The target was the chromatin segregation and condensation protein Rec8/ScpA/Scc1 (Kleisin family) from Bacillaceae.

Target sequence, possibly a single domain: MNKVIVLEGLDFIFDRYELREIVEMWKKGFSVYYMSEYLEREPDEIFLALLHLSRNKRIEARKGGFFGG

Starting 78-residue minibinder: DSEEEKEILRGQIRFLLEIFVRVSRRFLKELKDLEKILEEDDSDEVKEKIEDLKEIIKDMIDWFKREFEDLIEELKKA

Here is the predicted structure of the unmutated complex.
Amino acid sequence: MNKVIVLEGLDFIFDRYELREIVEMWKKGFSVYYMSEYLEREPDEIFLALLHLSRNKRIEARKGGFFGG
Amino acid sequence: DSEEEKEILRGQIRFLLEIFVRVSRRFLKELKDLEKILEEDDSDEVKEKIEDLKEIIKDMIDWFKREFEDLIEELKKA
């Protein structure tokens, strides 16, 4: 499936494994900062992955939002 | 220290704003590029891509709005 990310200059294609990690870290309350460092992805890319995951109902709103808790 | 907590929250708001601006610019550029393609290819496929992107942009704006509102409320409490 094409990611909805069409931004030039950013890596907008994710491995299925990366998306699984983002889902788990989101549920565990890890910040976007941490996800960015762990996956070696820019924060913009992490947000776009989260937007994709949210639109496909794989994550829901959480306490602490992007920064976690 | 309440003032230290406020500075952390201000940093988070700034970080969130920077992401919002960069992502918004890229989505809007993509939308303009699709509208130019539509001028040369008036197909249902291109029209659907434009409508899909508009919905994604709306969802993005709604999400950032909630994030900003939550951080601002936390800053007021600190």

Nothing was tested at the bench, and all structures and effects on binding are computed predictions.

The first mutant, E67Q, ranked far lower than the starting design. In binder helix 2, E67 had rested against target G65 and F66 and hydrogen-bonded to the F66 backbone. Glutamine kept the hydrogen bond and the G65 contact but no longer packed against F66. The charged carboxylate may suit this loop better than an amide, although so small a change in contacts does not fully explain the drop.

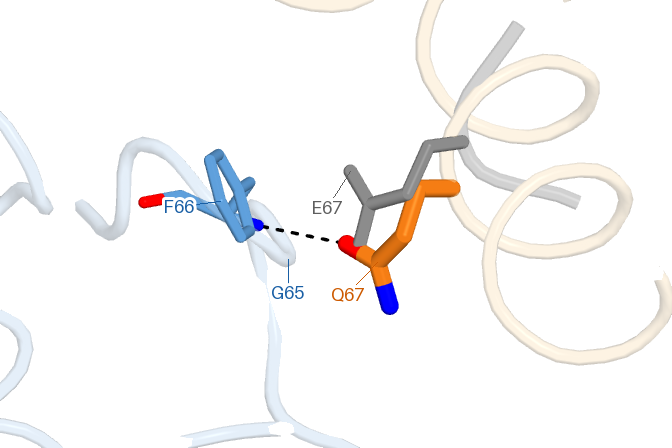
E67Q beside target G65 and F66, with the old side chain in gray, the new one in orange and target residues in blue. The close-ups each come from a single predicted structure, whose polar contacts are dashed; the text follows the consensus of the predictions, so the two can differ.

R26V, F27Y and E67D together had a strongly negative predicted effect. In helix 1, R26 had only grazed target L10, while F27 had lain against target L48 and L51. The mutant could not be placed reliably on the target. A hydroxyl among leucines, or an acid too short to reach the target F66 backbone, could have been responsible, but the mutations were not separated.

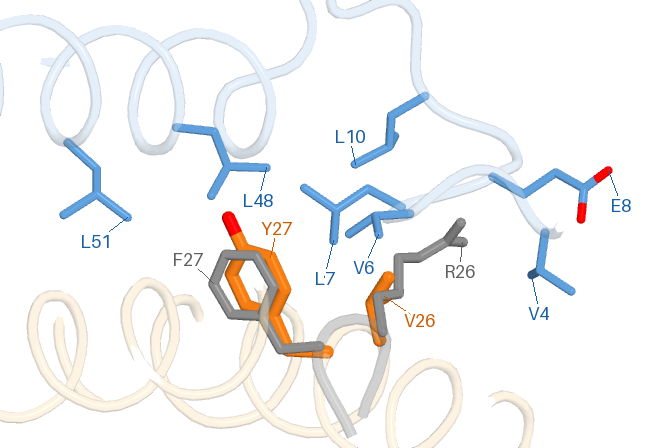
F27Y and R26V, with target residues including L7, L10, L48 and L51.

The combination of F15M, V23T and L71A was predicted to diminish binding sharply. Binder F15 had contacted target Y33, P43 and F67, V23 had met target D44 and F47, and L71 had leaned on target F67. No dependable complex was obtained. Removing nonpolar bulk around target F67 while adding a polar group near F47 plausibly weakened the hydrophobic interface.

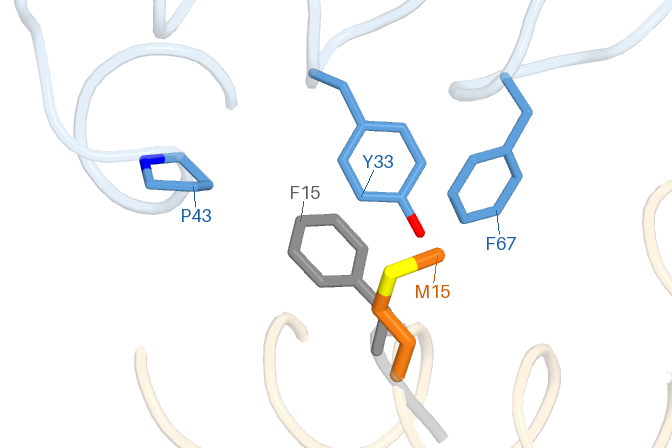
F15M, overlaid on the earlier design's pose, with target Y33, P43 and F67.

On its own, W63F was predicted to be very harmful. This helix 2 tryptophan had touched target W26, F47, L50, L51, S54 and F66, and with phenylalanine the binding mode became uncertain. The smaller ring probably could not cover this broad, mostly hydrophobic patch as the indole had.

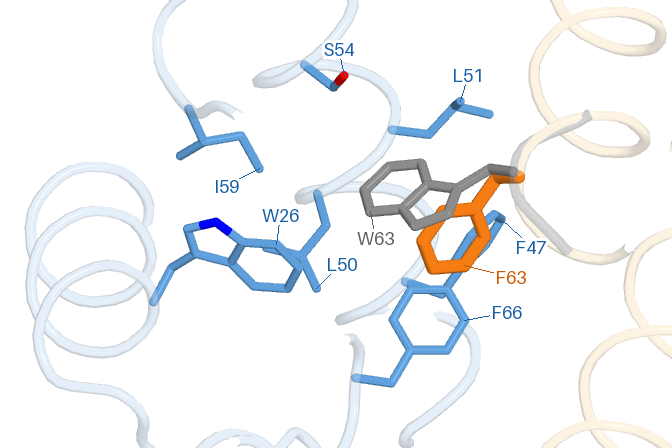
W63F, overlaid on the earlier design's pose, with target W26, F47, L50, L51, S54, I59 and F66.

A mutant carrying R22K, F27Y and F64Q ranked far below the starting design. Binder R22 had formed a salt bridge with target D44, and F64 had sat against target F47 and F66. Prediction gave no trustworthy arrangement of the two chains. Lysine preserved the charge, so the polar groups introduced at hydrophobic positions 27 and 64 seemed the likelier causes, though neither was isolated.

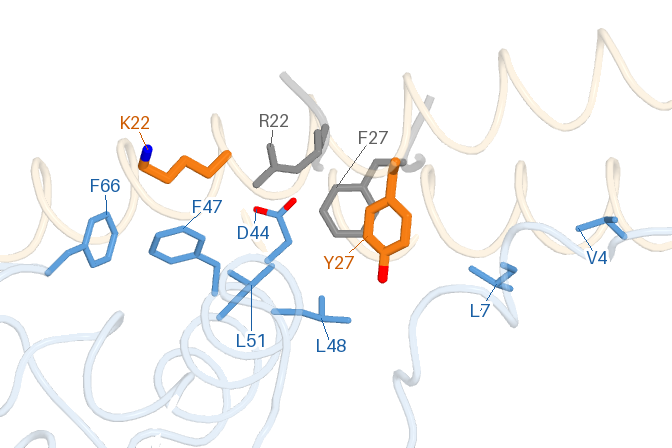
F27Y and R22K, with target residues including D44, F47, L48 and L51.

For V23F, R26K and K29R, all in helix 1, the predicted effect was strongly negative. The mutant had no well-defined position on the target. R26 and K29 had made little or no contact, and both positions stayed basic. Suspicion therefore fell on V23F, which may have crowded target D44 and F47 with a ring where a small valine had fitted.

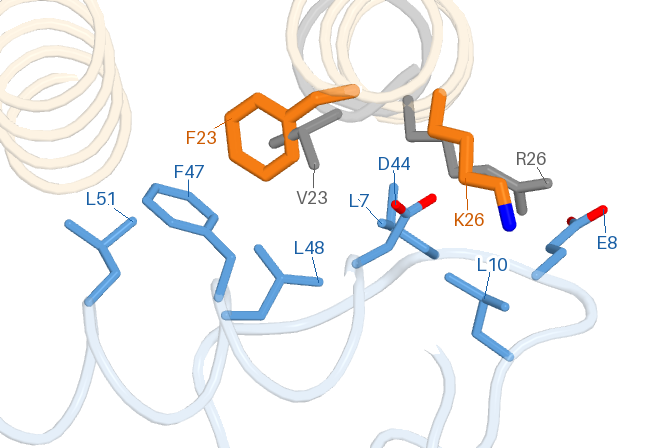
R26K and V23F, overlaid on the earlier design's pose, with target residues including L10, D44 and F47.

Q12E, F15V and E67I were jointly predicted to be very harmful. Binder Q12 and F15 had both contacted target F67, and E67 had bonded to the backbone of the same loop. No reliable complex emerged. Isoleucine cannot make that side-chain hydrogen bond, valine offers less surface than phenylalanine, and glutamate adds a charge beside an aromatic ring, so any of the three could have contributed.

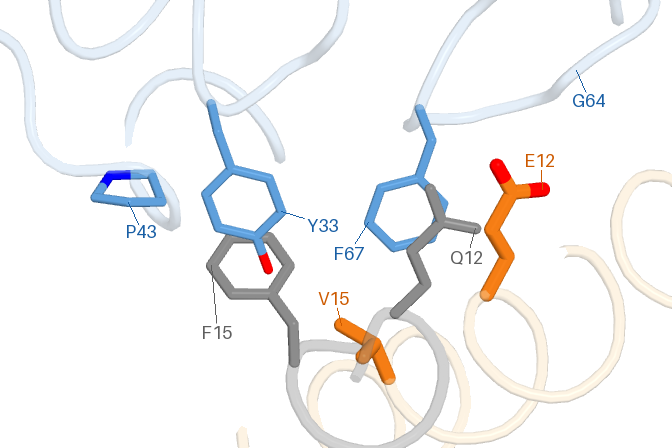
F15V and Q12E, with target Y33, P43, G64 and F67.

The single mutation I19F ranked far lower than the start. From the middle of helix 1, isoleucine had packed against target P43 and F47. Phenylalanine kept both and also reached target D44, but binder F15 lost its contact with P43. The ring may have been too bulky to fit without disturbing its neighbour.

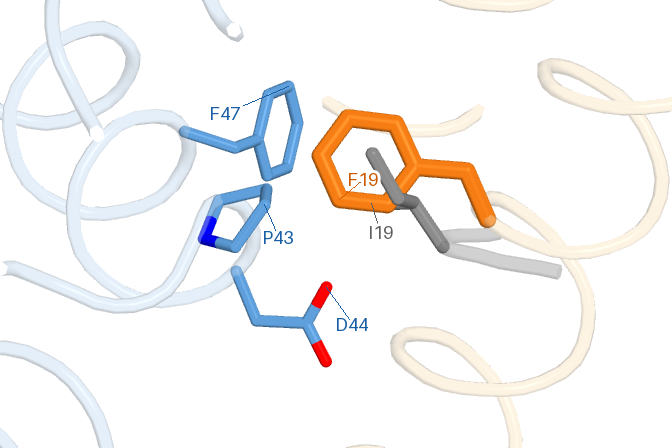
I19F, with target P43, D44 and F47.

E30R, M60G and E74K together were predicted to boost binding, and this mutant became the best design so far. E30, in helix 1, had had no stable partner on the target. The new arginine hydrogen-bonded to the backbone of target G9, lay against G9 and L10, and formed a salt bridge with D11. In helix 2, glycine gave up most of the packing that M60 had made against target F47 and L51, while K74 only brushed target G64.

Elsewhere, binder R22 moved its salt bridge from target D44 to E42, and binder R26 paired with D44 instead. Binder I19 also gained a contact with D44, and F27 lost one with target L51. Replacing an acid with a long basic side chain near target D11 was the most evident explanation for the gain, but no mutant isolated it. All three mutations were carried forward.

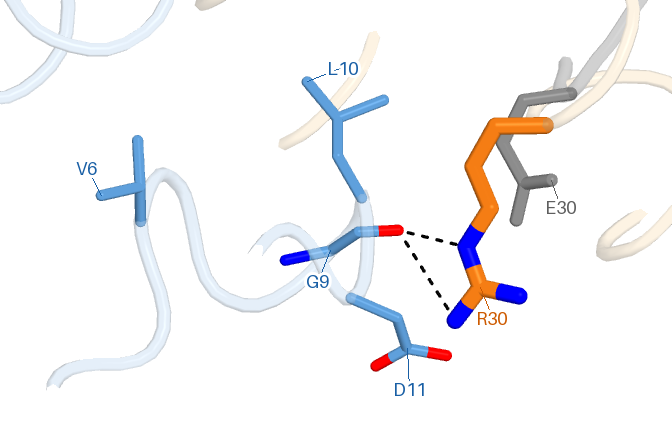
E30R, with target V6, G9, L10 and D11.

In this new background, Q12L had a strongly negative predicted effect. The helix 1 glutamine had rested on target F67, and the leucine mutant could not be positioned with confidence. Leucine would ordinarily suit an aromatic neighbour, so the contacts did not explain the result.

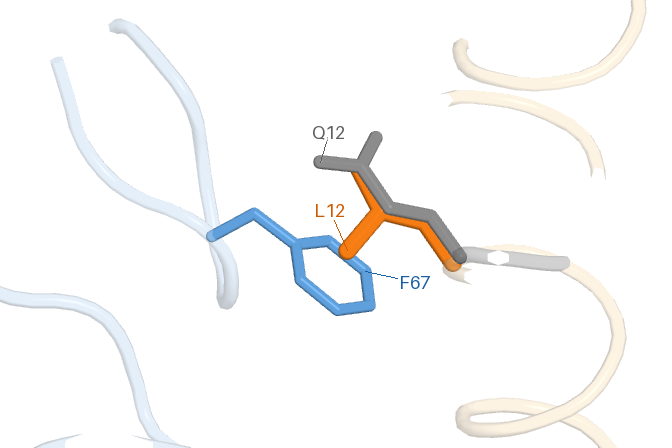
Q12L, overlaid on the earlier design's pose, with target F67.

Combining L53M, F64A and L71I in helix 2 was predicted to diminish binding greatly. L53 had touched target L10, F64 target F47 and F66, and L71 target F67. The mutant's binding mode was unresolved. Two of the mutations were conservative, so a gap left by the F64 ring was the most plausible cause, consistent with the earlier mutant containing F64Q.

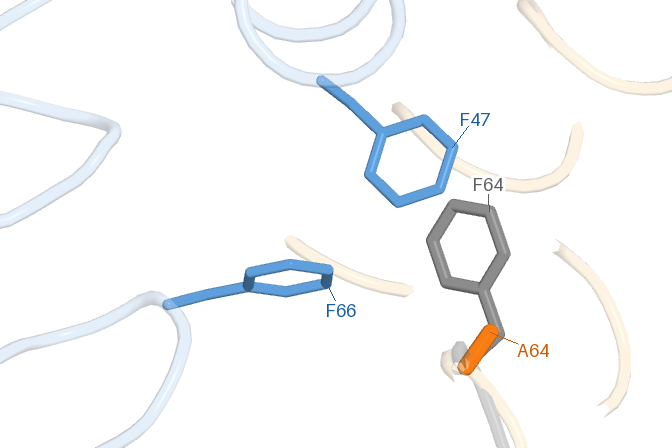
F64A, overlaid on the earlier design's pose, with target F47 and F66.

I19L ranked higher than the best design so far and was carried forward. Leucine retained the contacts with target P43 and D44 and exchanged target F47 for F66. Binder R26 now also packed against D44, while F15 lost contact with target Y33. Taken with I19F, which was made in the starting background, this suggested that the site prefers a medium-sized aliphatic side chain, with the branching of leucine fitting better.

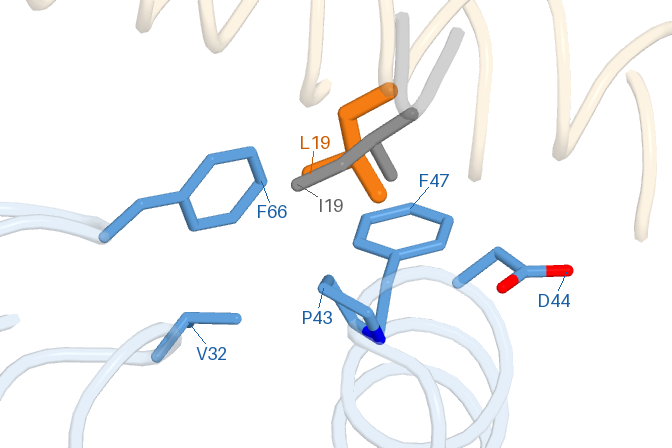
I19L, with target V32, P43, D44, F47 and F66.

The mutant with R26L, G60A and W63F ranked far lower than the I19L design. R26 had packed against target F12 and D44 and formed salt bridges with D44 and E45, whereas leucine kept only F12. A60 reached target L51, but F63 retained just target F47 and F66 from the tryptophan's patch. Contacts shifted elsewhere too: binder F15, L19 and D59 gained packing with target Y33, F47 and R55, respectively, while binder L19, V23 and L53 lost it with target P43, D44 and L10. The lost charge pairs and aromatic coverage probably outweighed the gains.

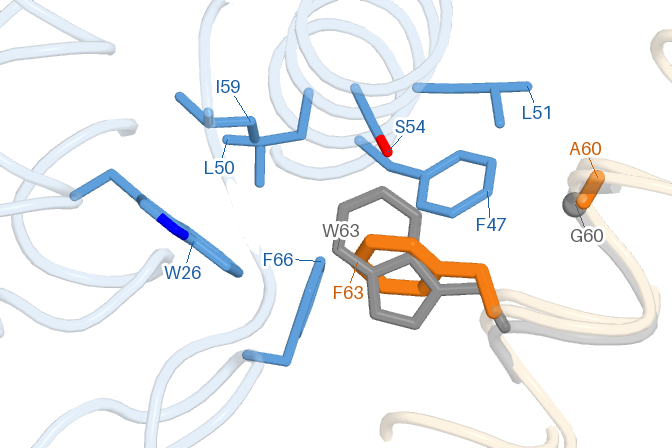
W63F and G60A, with target W26, F47, L50, L51, S54, I59 and F66.

When G60A and W63F were combined with E67Q, the predicted effect was strongly negative. A60 met target F47, and F63 touched target F47, L50, L51 and F66 but not W26 or S54. Q67 preserved the glutamate's contacts, including the backbone hydrogen bond. Binder F15, L19 and D59 made the same gains as in the preceding mutant, and I56 lost target R55. E67Q had been predicted to be very harmful alone, so it may have added to the cost of the smaller ring.

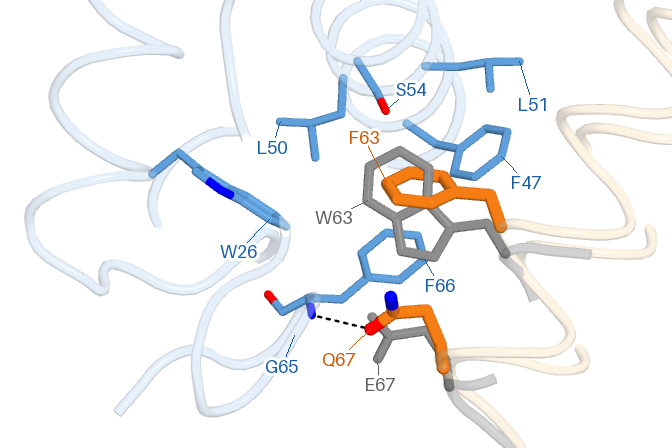
W63F and E67Q, with target W26, F47, L50, L51, S54, G65 and F66.

Made alone in the best design so far, W63F was predicted to be harmful, though less severely than in the starting design. Phenylalanine again held target F47, L50, L51 and F66 while giving up W26 and S54, and binder L19 lost contact with F66. Tryptophan was thus preferred in both backgrounds, probably because its larger ring system spans the whole patch.

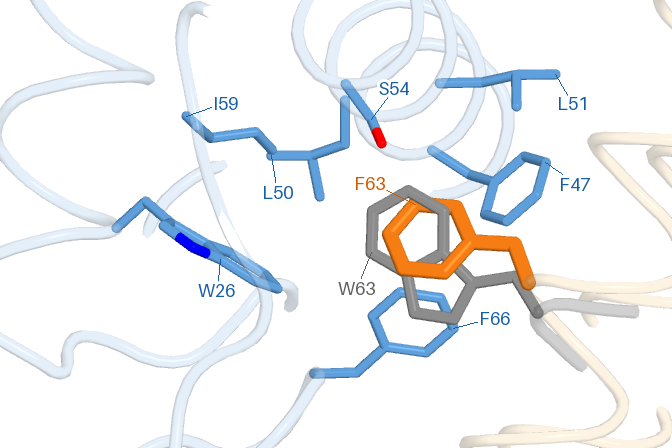
W63F, with target W26, F47, L50, L51, S54, I59 and F66.

D70V was predicted to be harmless, ranking about level with the best design so far, and was not retained. Neither aspartate nor valine at this helix 2 position made a lasting contact with the target, which probably explained why removing the charge mattered so little.

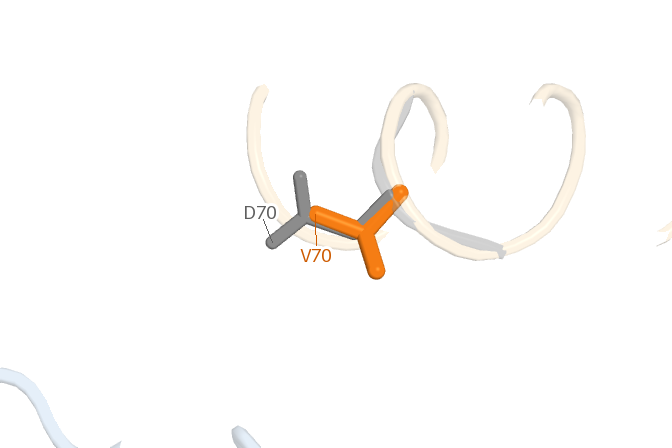
D70V, with no target residue near enough to be drawn.

R26L by itself was predicted to diminish binding severely. The arginine had lain against target F12 and paired with target D44 and E45, and without it no convincing complex was found. Leucine cannot complement those acids, so the charge pairing was probably important. The same loss may have contributed to the low rank of the earlier triple mutant containing R26L.

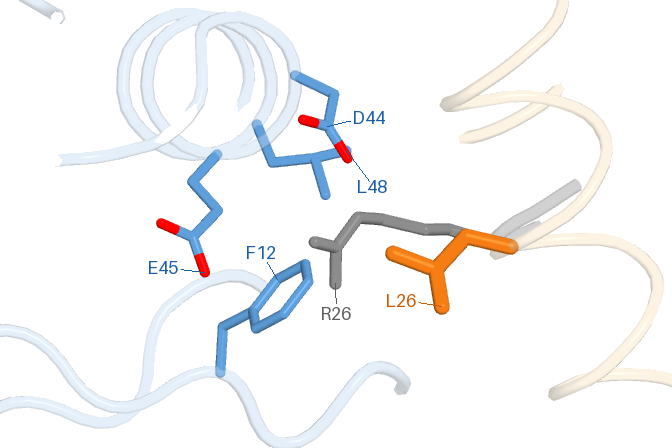
R26L, overlaid on the earlier design's pose, with target F12, D44, E45 and L48.

The best design overall carried I19L, E30R, M60G and E74K. It ranked higher than the starting design, and its interface was predicted with confidence.

Final sequence: DSEEEKEILRGQIRFLLELFVRVSRRFLKRLKDLEKILEEDDSDEVKEKIEDLKEIIKDGIDWFKREFEDLIEKLKKA

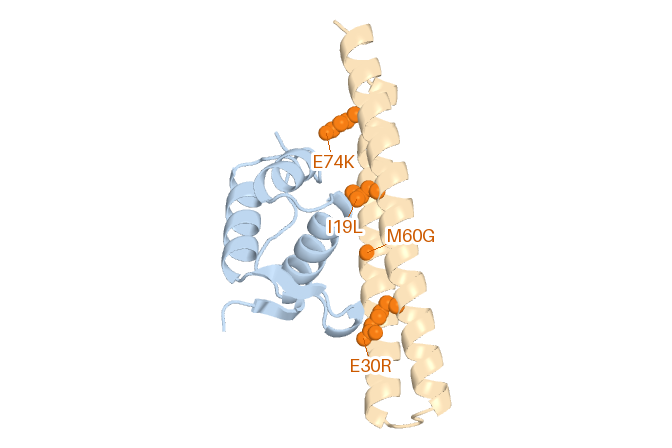
The whole final complex, with the target in pale blue, the binder in pale orange and the side chains that differ from the start as orange spheres.

Overall, the predictions favored a binder whose two helices present a hydrophobic face to target F47, the nearby leucines and the loop bearing F66 and F67. The clearest preferences on that face were tryptophan at binder position 63 and leucine at 19. Aromatic F15, F27 and F64, small V23 and aliphatic L71 also appeared worth keeping, although they were changed only in combinations. Binder L16, L53 and I56 supplied further nonpolar contacts, while glycine was tolerated at 60 alongside E30R and E74K.

Around this face, the predictions favored arginine at binder position 26 for target D44 and E45, glutamate at 67 for the target F66 backbone, and glutamine at 12 beside target F67. Arginine at 30, facing target G9 to D11, was probably helpful, and binder D59 paired with target R55 but was never varied. The predictions argued against a smaller ring at 63, an aromatic residue at 19, leucine at 12 and loss of the charge at 26 or 67. With less certainty, they also disfavored extra bulk at 23 and smaller or more polar side chains in place of the interface phenylalanines.